Client: What part of the target does this binder cover, and what is each side made of?

Consultant: The binder is an antibody Fv, a heavy and a light variable domain. It covers a mostly helical face of a putative Se/S carrier protein-like domain-containing protein from Gemmatimonadota; the sequence used may be one domain of it. That face mixes oily side chains with histidines, an acidic stretch and the loop leading into the helix. The structures and binding effects discussed here all come from computation; none has been measured.

Client: Here are the sequences, with residues numbered sequentially along each chain.

Target: MTPVFTFQTTHHALWAEEVAAAHGVPVEVIPAPPAARARCSLALETLPEEVEPLAALLDTEGVPHALFTPVH

Starting design, heavy then light chain: VH: QVQLVQSGAEVKKPGASVKVSCKASGYTSTSSGIHWVRQAPGQGLEWMGETIAKYDIITYNEKFKGKATMTRDTSTSTAYMELSSLRSEDTAVYYCTINTYKNLYLPYWGQGTLVTVSS VL: DIVMTQTPLSLSVTPGQPASISCRSSQSLLYNGKYNYLEWYLQKPGQSPKLLIYKASNRFSGVPDRFSGSGSGTDFTLKISRVEAEDVGVYYCFQDYTDLQTFGQGTKLEIK

Predicted complex (target, then binder):
Amino acid sequence: MTPVFTFQTTHHALWAEEVAAAHGVPVEVIPAPPAARARCSLALETLPEEVEPLAALLDTEGVPHALFTPVH
Amino acid sequence: QVQLVQSGAEVKKPGASVKVSCKASGYTSTSSGIHWVRQAPGQGLEWMGETIAKYDIITYNEKFKGKATMTRDTSTSTAYMELSSLRSEDTAVYYCTINTYKNLYLPYWGQGTLVTVSS
Amino acid sequence: DIVMTQTPLSLSVTPGQPASISCRSSQSLLYNGKYNYLEWYLQKPGQSPKLLIYKASNRFSGVPDRFSGSGSGTDFTLKISRVEAEDVGVYYCFQDYTDLQTFGQGTKLEIK
Repeated sequence: MTPVFTFQTTHHALWAEEVAAAHGVPVEVIPAPPAARARCSLALETLPEEVEPLAALLDTEGVPHALFTPVH
Repeated sequence: QVQLVQSGAEVKKPGASVKVSCKASGYTSTSSGIHWVRQAPGQGLEWMGETIAKYDIITYNEKFKGKATMTRDTSTSTAYMELSSLRSEDTAVYYCTINTYKNLYLPYWGQGTLVTVSS
Repeated sequence: DIVMTQTPLSLSVTPGQPASISCRSSQSLLYNGKYNYLEWYLQKPGQSPKLLIYKASNRFSGVPDRFSGSGSGTDFTLKISRVEAEDVGVYYCFQDYTDLQTFGQGTKLEIK
């Protein structure tokens, strides 16, 4: 299962979406999986090969985020 | 550079409502948050909530749910905050302020709008 | 909600002397071991608040270097190395780590 990006705030989720767009990383804003128990109801989904590059970009930019891997 | 210009002072009677406007000019994004902050006379700053035009997201401080209604009109770059069922303790200066999508801090503030509620 | 507690609530300082203001949060504001989501604002008499420090220790553009921020996690300090008359006002810490953002109560700085 491909990990999704979860956030503590809505603003962090939107910031992450903008970072992805600025670097040409395709993302989709989805409802956060309930199992992730994220504080923010928005999550970002991307292609499997983009997960690590996007996480690195977000870390560099200082965008708070977490990765949640859905089960099954 | 962003500038925020708020509507003028208001004097209201208890039970009325008031709608404060905040017009943004300069660079802004639909992902920028416009925040509202209250300051009662002689008191500190109190965060009321934030609107983000992208996806029409609104977050309220629980204290102001049911009292305040925050809206945003992107075609005019204007945010609104409406207070209903005014009481004397709603007398305060109300500020709007804005962050960018890249920064959460609040570098740009409106001049404040004094709302006076008196019988 | 994250509660922000400032001490002292008021200060009276002779010009040229240092001042120090403490802010404590009820939860850690530290992300990824690197970023503290805490700001300091100054509200001068009759003015809107102005940003001084962001992410605990970074001076905003145009802020004099006599202002410095430090701390991490739950304990933060704003220092003014040599207080000037123009520094009079109320200082607020602010957390933006969560969607429900909060100010401290404020610290009023006056000149003796």

Consultant: The heavy chain sits over the target helix. H:I52 rests on H11 and L14, H:Y55 reaches L14, V29 and E17, H:K54 forms a salt bridge with E17, and H:S31 hydrogen-bonds to E18. H:N99 hydrogen-bonds to H11, while H:L104 covers H11 and H12. The light chain holds the loops: L:Y97 meets Q8, L:D99 meets T9 and T10, and L:Y31, L:Y35 and L:Y37 line up along G62 to H65. This starting design is the first working design.

Client: Take H:Y101F+K102R, in the third heavy-chain loop. What happens when tyrosine loses its hydroxyl and lysine becomes arginine?

Consultant: Predicted binding is unchanged, so the working design stays as it was. H:Y101 lies against target E18; phenylalanine there also reaches L14 and W15. H:K102 only grazes W15, whereas arginine lies along it and adds a salt bridge to E18. Against that, H:S31 loses its hydrogen bond to E18 and L:Y31 loses its bond to H65. Probably the gains and losses roughly cancel.

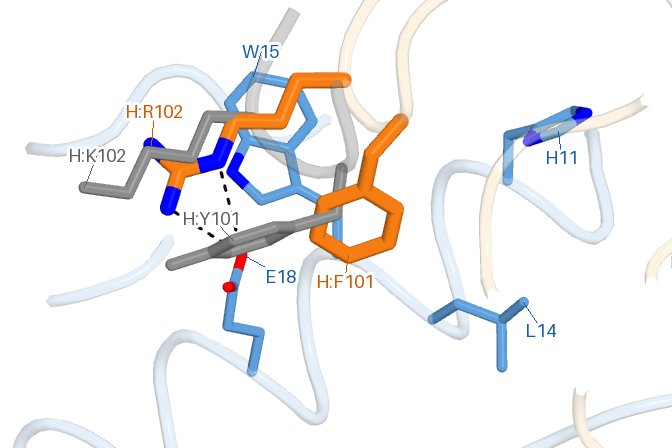
Close-up of H:Y101F+K102R, with the old side chains in gray, the new ones in orange and target H11, L14, W15 and E18 in blue. These views use one predicted model apiece and draw its polar contacts as dashes; the description keeps to bonds found in a majority of the models.

Client: And H:D56N, in the second heavy-chain loop, which swaps a charged side chain for a neutral one of similar size?

Consultant: The change is predicted to be tolerated, with no real difference in binding, and it is not carried forward. Neither aspartate nor asparagine has a lasting contact with the target, which probably explains the small effect. The one recorded loss is elsewhere, in the hydrogen bond from L:Y97 to target Q8.

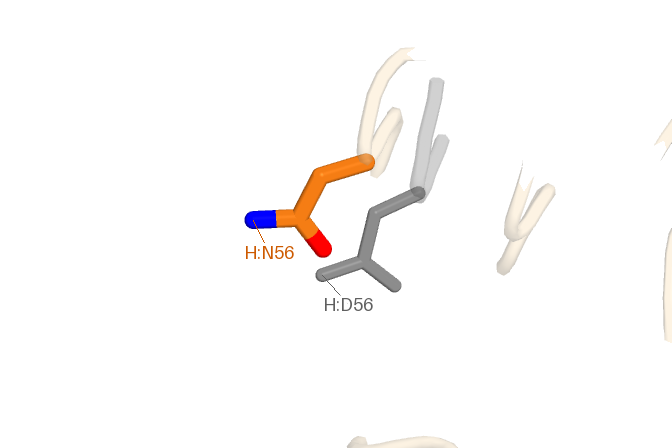
Close-up of H:D56N, with no target residue near enough to be drawn.

Client: What about H:I52L+L:Y37K? One reshapes an oily side chain over the helix; the other replaces an aromatic ring with a charged chain.

Consultant: This variant is predicted to destabilize the complex by a large margin, and the working design is kept. In that design H:I52 sits on target H11 and L14, while L:Y37 leans on P64 and hydrogen-bonds to the backbone of G62. For the variant, the model gives no placement reliable enough to read new contacts from, so they cannot explain the drop. Nor can the two changes be told apart.

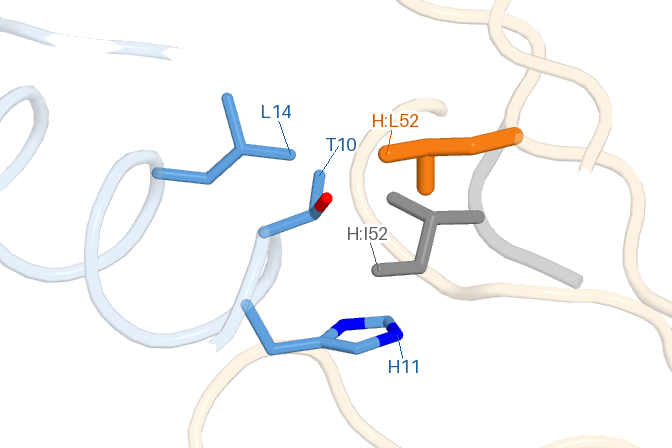
Close-up of H:I52L, with target T10, H11 and L14.

Client: Next is H:L104Q, which puts a polar side chain where leucine covers the two histidines.

Consultant: Predicted binding is essentially unchanged, and leucine stays. Leucine touches target H11 and H12; glutamine keeps both, adds T9, and hydrogen-bonds to T9 and H12. Meanwhile H:S31 loses its bond to E18 and L:Y97 its bond to Q8. This edge of the site is probably polar enough to accept either kind of side chain.

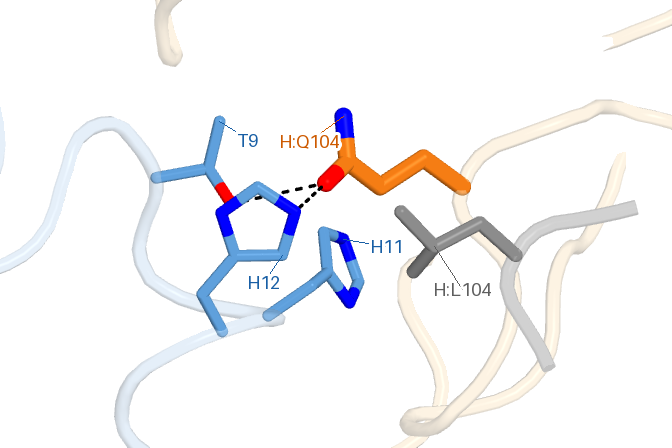
Close-up of H:L104Q, with target T9, H11 and H12.

Client: H:Y55 touches both oily and acidic parts of the target. How does H:Y55H do?

Consultant: It neither outperforms nor underperforms in silico, so tyrosine remains. Histidine keeps the hydrogen bond to target E17 and the contact with V29, but gives up L14. Around it, H:Y101 gains a hydrogen bond to E18, while L:Y31 loses its bond to H65. The likely reason for the tolerance is that histidine, like tyrosine, is a ring that can hydrogen-bond.

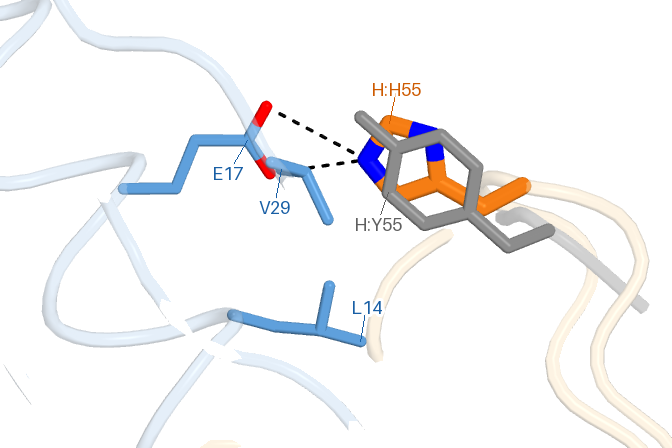
Close-up of H:Y55H, with target L14, E17 and V29.

Client: Now H:L104H+L:Y97L, a pair that makes one position more polar and the other more oily.

Consultant: The pair is expected to bind about as well as the working design, which does not change. H:H104 holds on to target H11 and H12, adds T9, and hydrogen-bonds to H12. L:Y97 had rested on Q8 and hydrogen-bonded to it; leucine makes only faint contact with Q8 and T9. New polar contact on one side may offset what is lost on the other, though the pair cannot show each change's share.

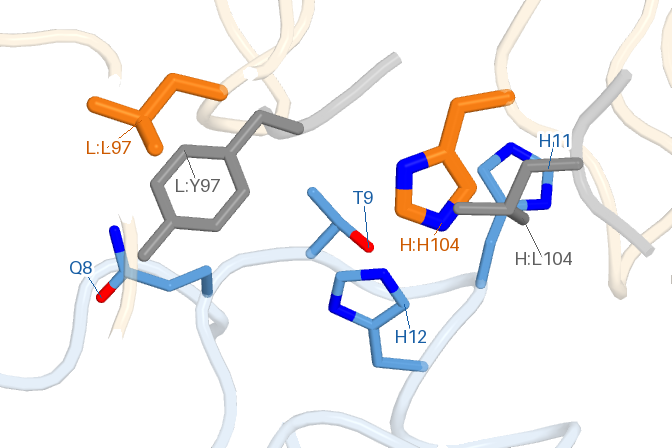
Close-up of H:L104H+L:Y97L, with target Q8, T9, H11 and H12.

Client: H:S31T+Y101Q alters two positions near target E18. Serine gains a methyl group, and tyrosine becomes the smaller, polar glutamine.

Consultant: Predicted binding is improved, and both changes are carried into the working design. The two positions trade roles: H:S31 hydrogen-bonded to E18, while H:T31 sits against L14; H:Y101 lay against E18, while H:Q101 hydrogen-bonds to it. L:Y37 also picks up H12, although L:Y31 loses its bond to H65 and L:Y35 its contact with G62. A plausible reading is that each side chain now suits its neighbor better, methyl against leucine and amide against glutamate. The gain belongs to the pair, since neither change is tested alone.

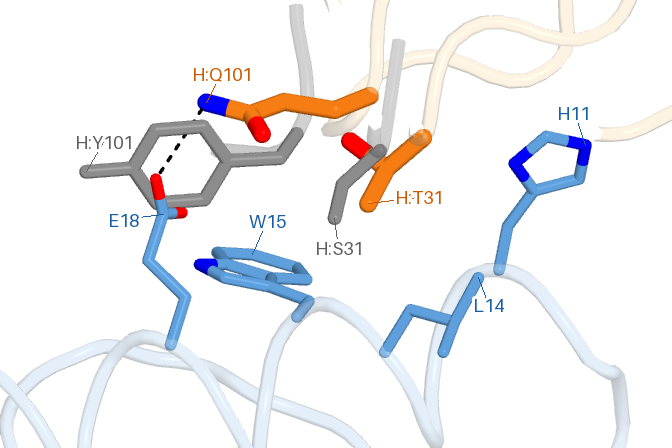
Close-up of H:S31T+Y101Q, with target H11, L14, W15 and E18.

Client: With threonine now at 31, what does H:T31V do? Valine has nearly the same shape but no hydroxyl.

Consultant: It is expected to be a weaker binder, so threonine stays. Both side chains rest on target L14, and no other contact is listed as changing, so the contacts do not explain the result. The obvious chemical difference is the lost hydroxyl, which suggests that some polarity is useful here.

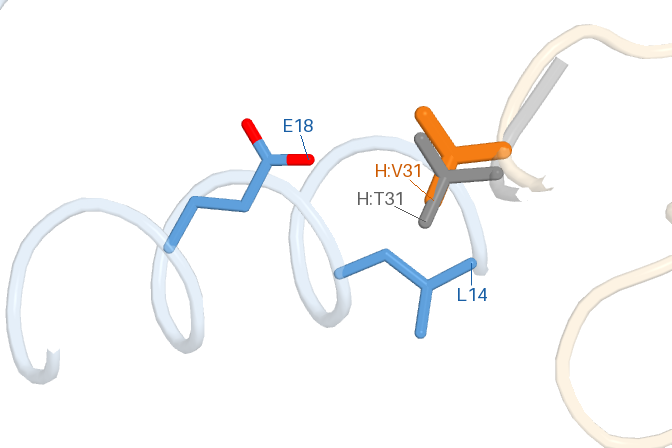
Close-up of H:T31V, with target L14 and E18.

Client: Consider H:Y55L+L:D99I, which puts oily side chains at two positions that hydrogen-bond to the target.

Consultant: The pair is predicted to be badly damaging, and the working design is retained. There, H:Y55 covers L14, E17 and V29 and hydrogen-bonds to E17, while L:D99 rests on T9 and T10 and hydrogen-bonds to T10, including its backbone. The variant's modelled placement is too uncertain to show what replaces these contacts. Neither leucine nor isoleucine can make such side-chain hydrogen bonds, which may be part of the cause, but the blame cannot be divided.

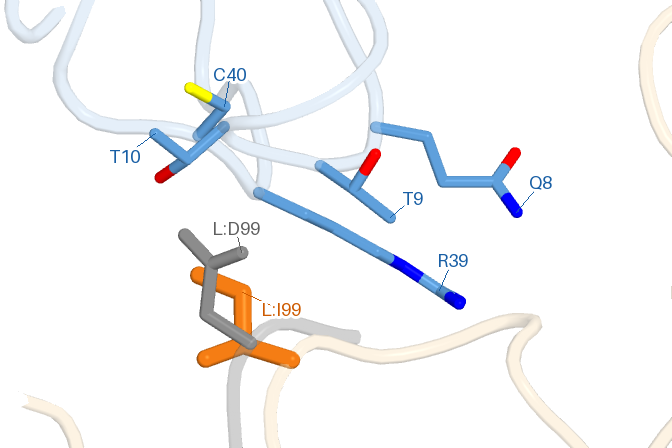
Close-up of L:D99I, with target Q8, T9, T10, R39 and C40.

Client: H:N99S keeps a polar group facing target H11, on a shorter side chain. Does that hold up?

Consultant: Predicted binding is reduced, and asparagine is kept. H:N99 hydrogen-bonds to H11; serine only brushes it. H:I52 also loses its contact with H11, and H:K102 its contact with W15, while H:L104 gains H12. Serine is probably too short to do asparagine's job.

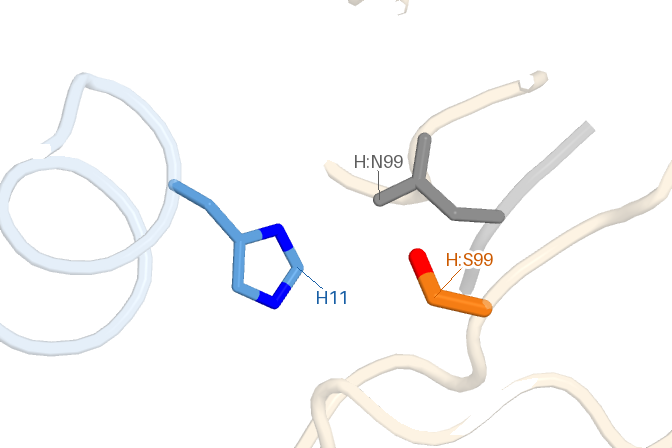
Close-up of H:N99S, with target H11.

Client: L:Y35D replaces a large aromatic ring in the first light-chain loop with a small acid. L:Y35 no longer touches the target in the working design, so does it matter?

Consultant: It does: the variant outperforms the working design in silico, and L:D35 is carried forward. Neither side chain has a lasting contact with the target. Elsewhere, H:N99 gains contact with H11, and L:Y37 loses its hydrogen bond to H12. These shifts do not account for the improvement, so its cause remains open.

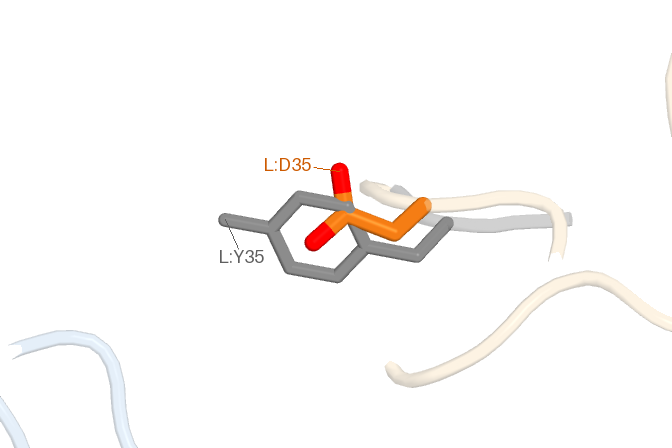
Close-up of L:Y35D, with no target residue near enough to be drawn.

Client: H:E50I swaps an acid beside target H11 for an oily side chain. How does that fare?

Consultant: The change is predicted to destabilize the complex strongly, and glutamate stays in the working design. H:E50 both touches H11 and hydrogen-bonds to it; isoleucine has no lasting contact. H:N99 loses its hydrogen bond to H11 too, and H:I52 no longer touches that histidine, while the backbone of H:Q101 gains a bond to it. The likely problem is that isoleucine cannot offer H11 a polar partner.

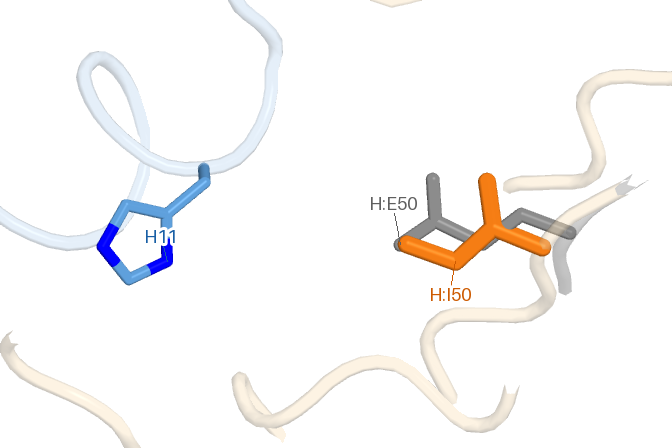
Close-up of H:E50I, with target H11.

Client: H:I52F+N99R enlarges two side chains around the same histidine. What follows?

Consultant: This is expected to be a weaker binder, and neither change is adopted. H:F52 still covers target T10, H11 and L14, as isoleucine does. H:R99 stays against H11 but loses asparagine's hydrogen bond, and H:E50 loses its contacts with H11 as well. Perhaps the added bulk disturbs the polar grouping around H11, though the pair does not say which change is responsible.

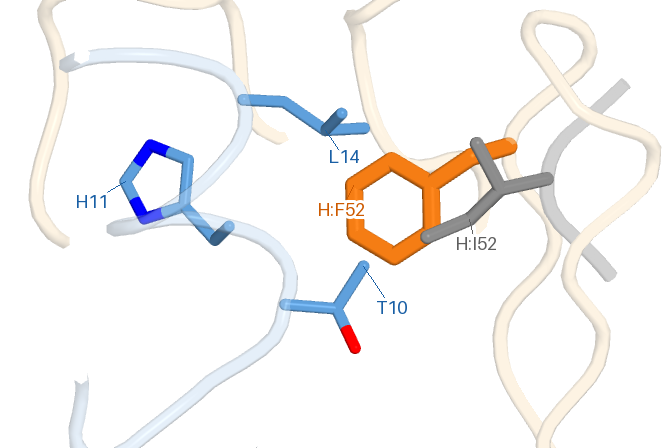
Close-up of H:I52F, with target T10, H11 and L14.

Client: H:S32G removes a small side chain that sits near H11. Is that a small matter?

Consultant: Predicted binding is reduced, so serine is retained. Serine and glycine alike make only slight contact with target H11. The backbone of H:T31 gains a hydrogen bond to H11, while H:N99 loses some contact with it. Those changes point in opposite directions and do not clearly explain the result; glycine's extra flexibility in the loop is one possible cause.

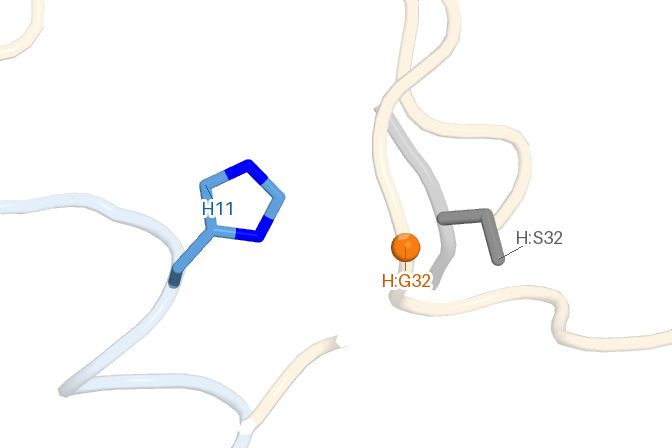
Close-up of H:S32G, with target H11.

Client: What of H:K102V+L:D99N, which removes a positive charge from one chain and a negative charge from the other?

Consultant: The pair is predicted to be severely damaging, and the working design is unchanged. H:V102 still touches target W15, as lysine does, but H:Q101 loses its contact there. L:N99 keeps the hydrogen bonds to T10 while giving up close contact with T9 and T10. Lost charge may contribute, but the two changes cannot be separated.

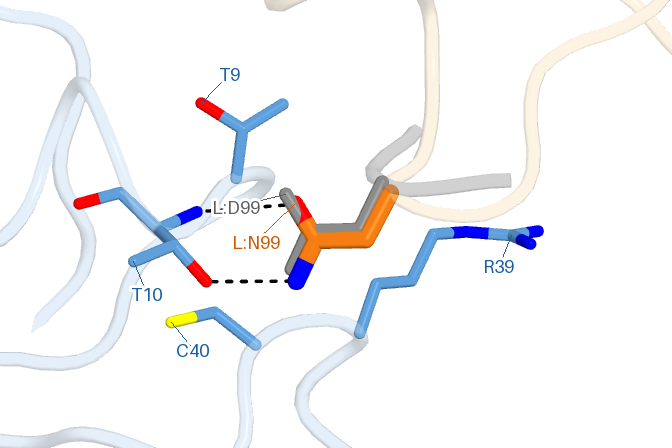
Close-up of L:D99N, with target T9, T10, R39 and C40.

Client: And H:I52E+L104V, an acid in the oily patch together with a trimmed leucine?

Consultant: It underperforms in silico by a wide margin, and neither change is carried forward. H:I52 spans target T10, H11 and L14, while glutamate touches only L14. H:V104 still meets H11, as leucine does. H:E50 and L:D99 each lose a contact, and H:I57 gains one with L42. A charged side chain probably suits this oily spot poorly, though valine's share is unknown.

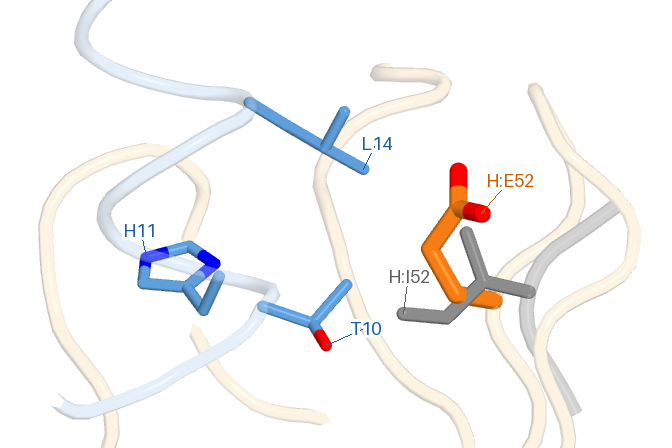
Close-up of H:I52E, with target T10, H11 and L14.

Client: Which design stands as the best, then?

Consultant: The one carrying H:S31T+Y101Q and L:Y35D. It is predicted to bind far better than the starting design, with moderate confidence in its modelled interface.

Final design, heavy then light chain: VH: QVQLVQSGAEVKKPGASVKVSCKASGYTSTTSGIHWVRQAPGQGLEWMGETIAKYDIITYNEKFKGKATMTRDTSTSTAYMELSSLRSEDTAVYYCTINTQKNLYLPYWGQGTLVTVSS VL: DIVMTQTPLSLSVTPGQPASISCRSSQSLLYNGKDNYLEWYLQKPGQSPKLLIYKASNRFSGVPDRFSGSGSGTDFTLKISRVEAEDVGVYYCFQDYTDLQTFGQGTKLEIK

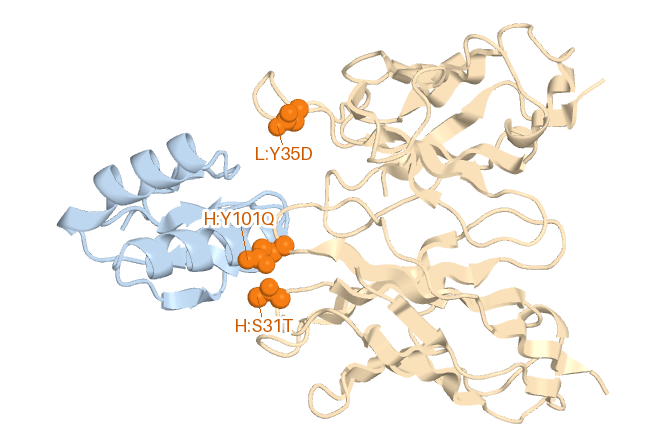
The whole final complex, with the target in pale blue, the binder in pale orange and the side chains that differ from the start as orange spheres.

Client: What does this target want from a binder?

Consultant: At the center is target H11, where the predictions favor polar partners: H:E50, whose replacement by isoleucine is strongly damaging on its own, and H:N99, where serine alone is worse. Beside them, they favor an oily H:I52 over T10, H11 and L14. Leucine, phenylalanine and glutamate there all appear in weaker variants, but always with a second change.

Along the acidic side, H:K54 pairs with E17, and H:Y55 does best as a ring that can hydrogen-bond to E17; histidine is tolerated, while leucine appears only in a damaging pair. Near L14 and E18, threonine at H:31 and glutamine at H:101 are favored as a pair, and valine at H:31 is worse. H:S32 is better kept than cut to glycine.

On the loop side, the predictions favor keeping L:D99 against T9 and T10, with the caution that both its replacements were tested in pairs. H:L104 is more forgiving, since glutamine is tolerated. L:Y35D shows that a position without target contact can still matter, for reasons the contacts leave unexplained. Above all, the predictions advise against removing polar groups that face H11, and probably against placing charge in the oily patch under H:I52.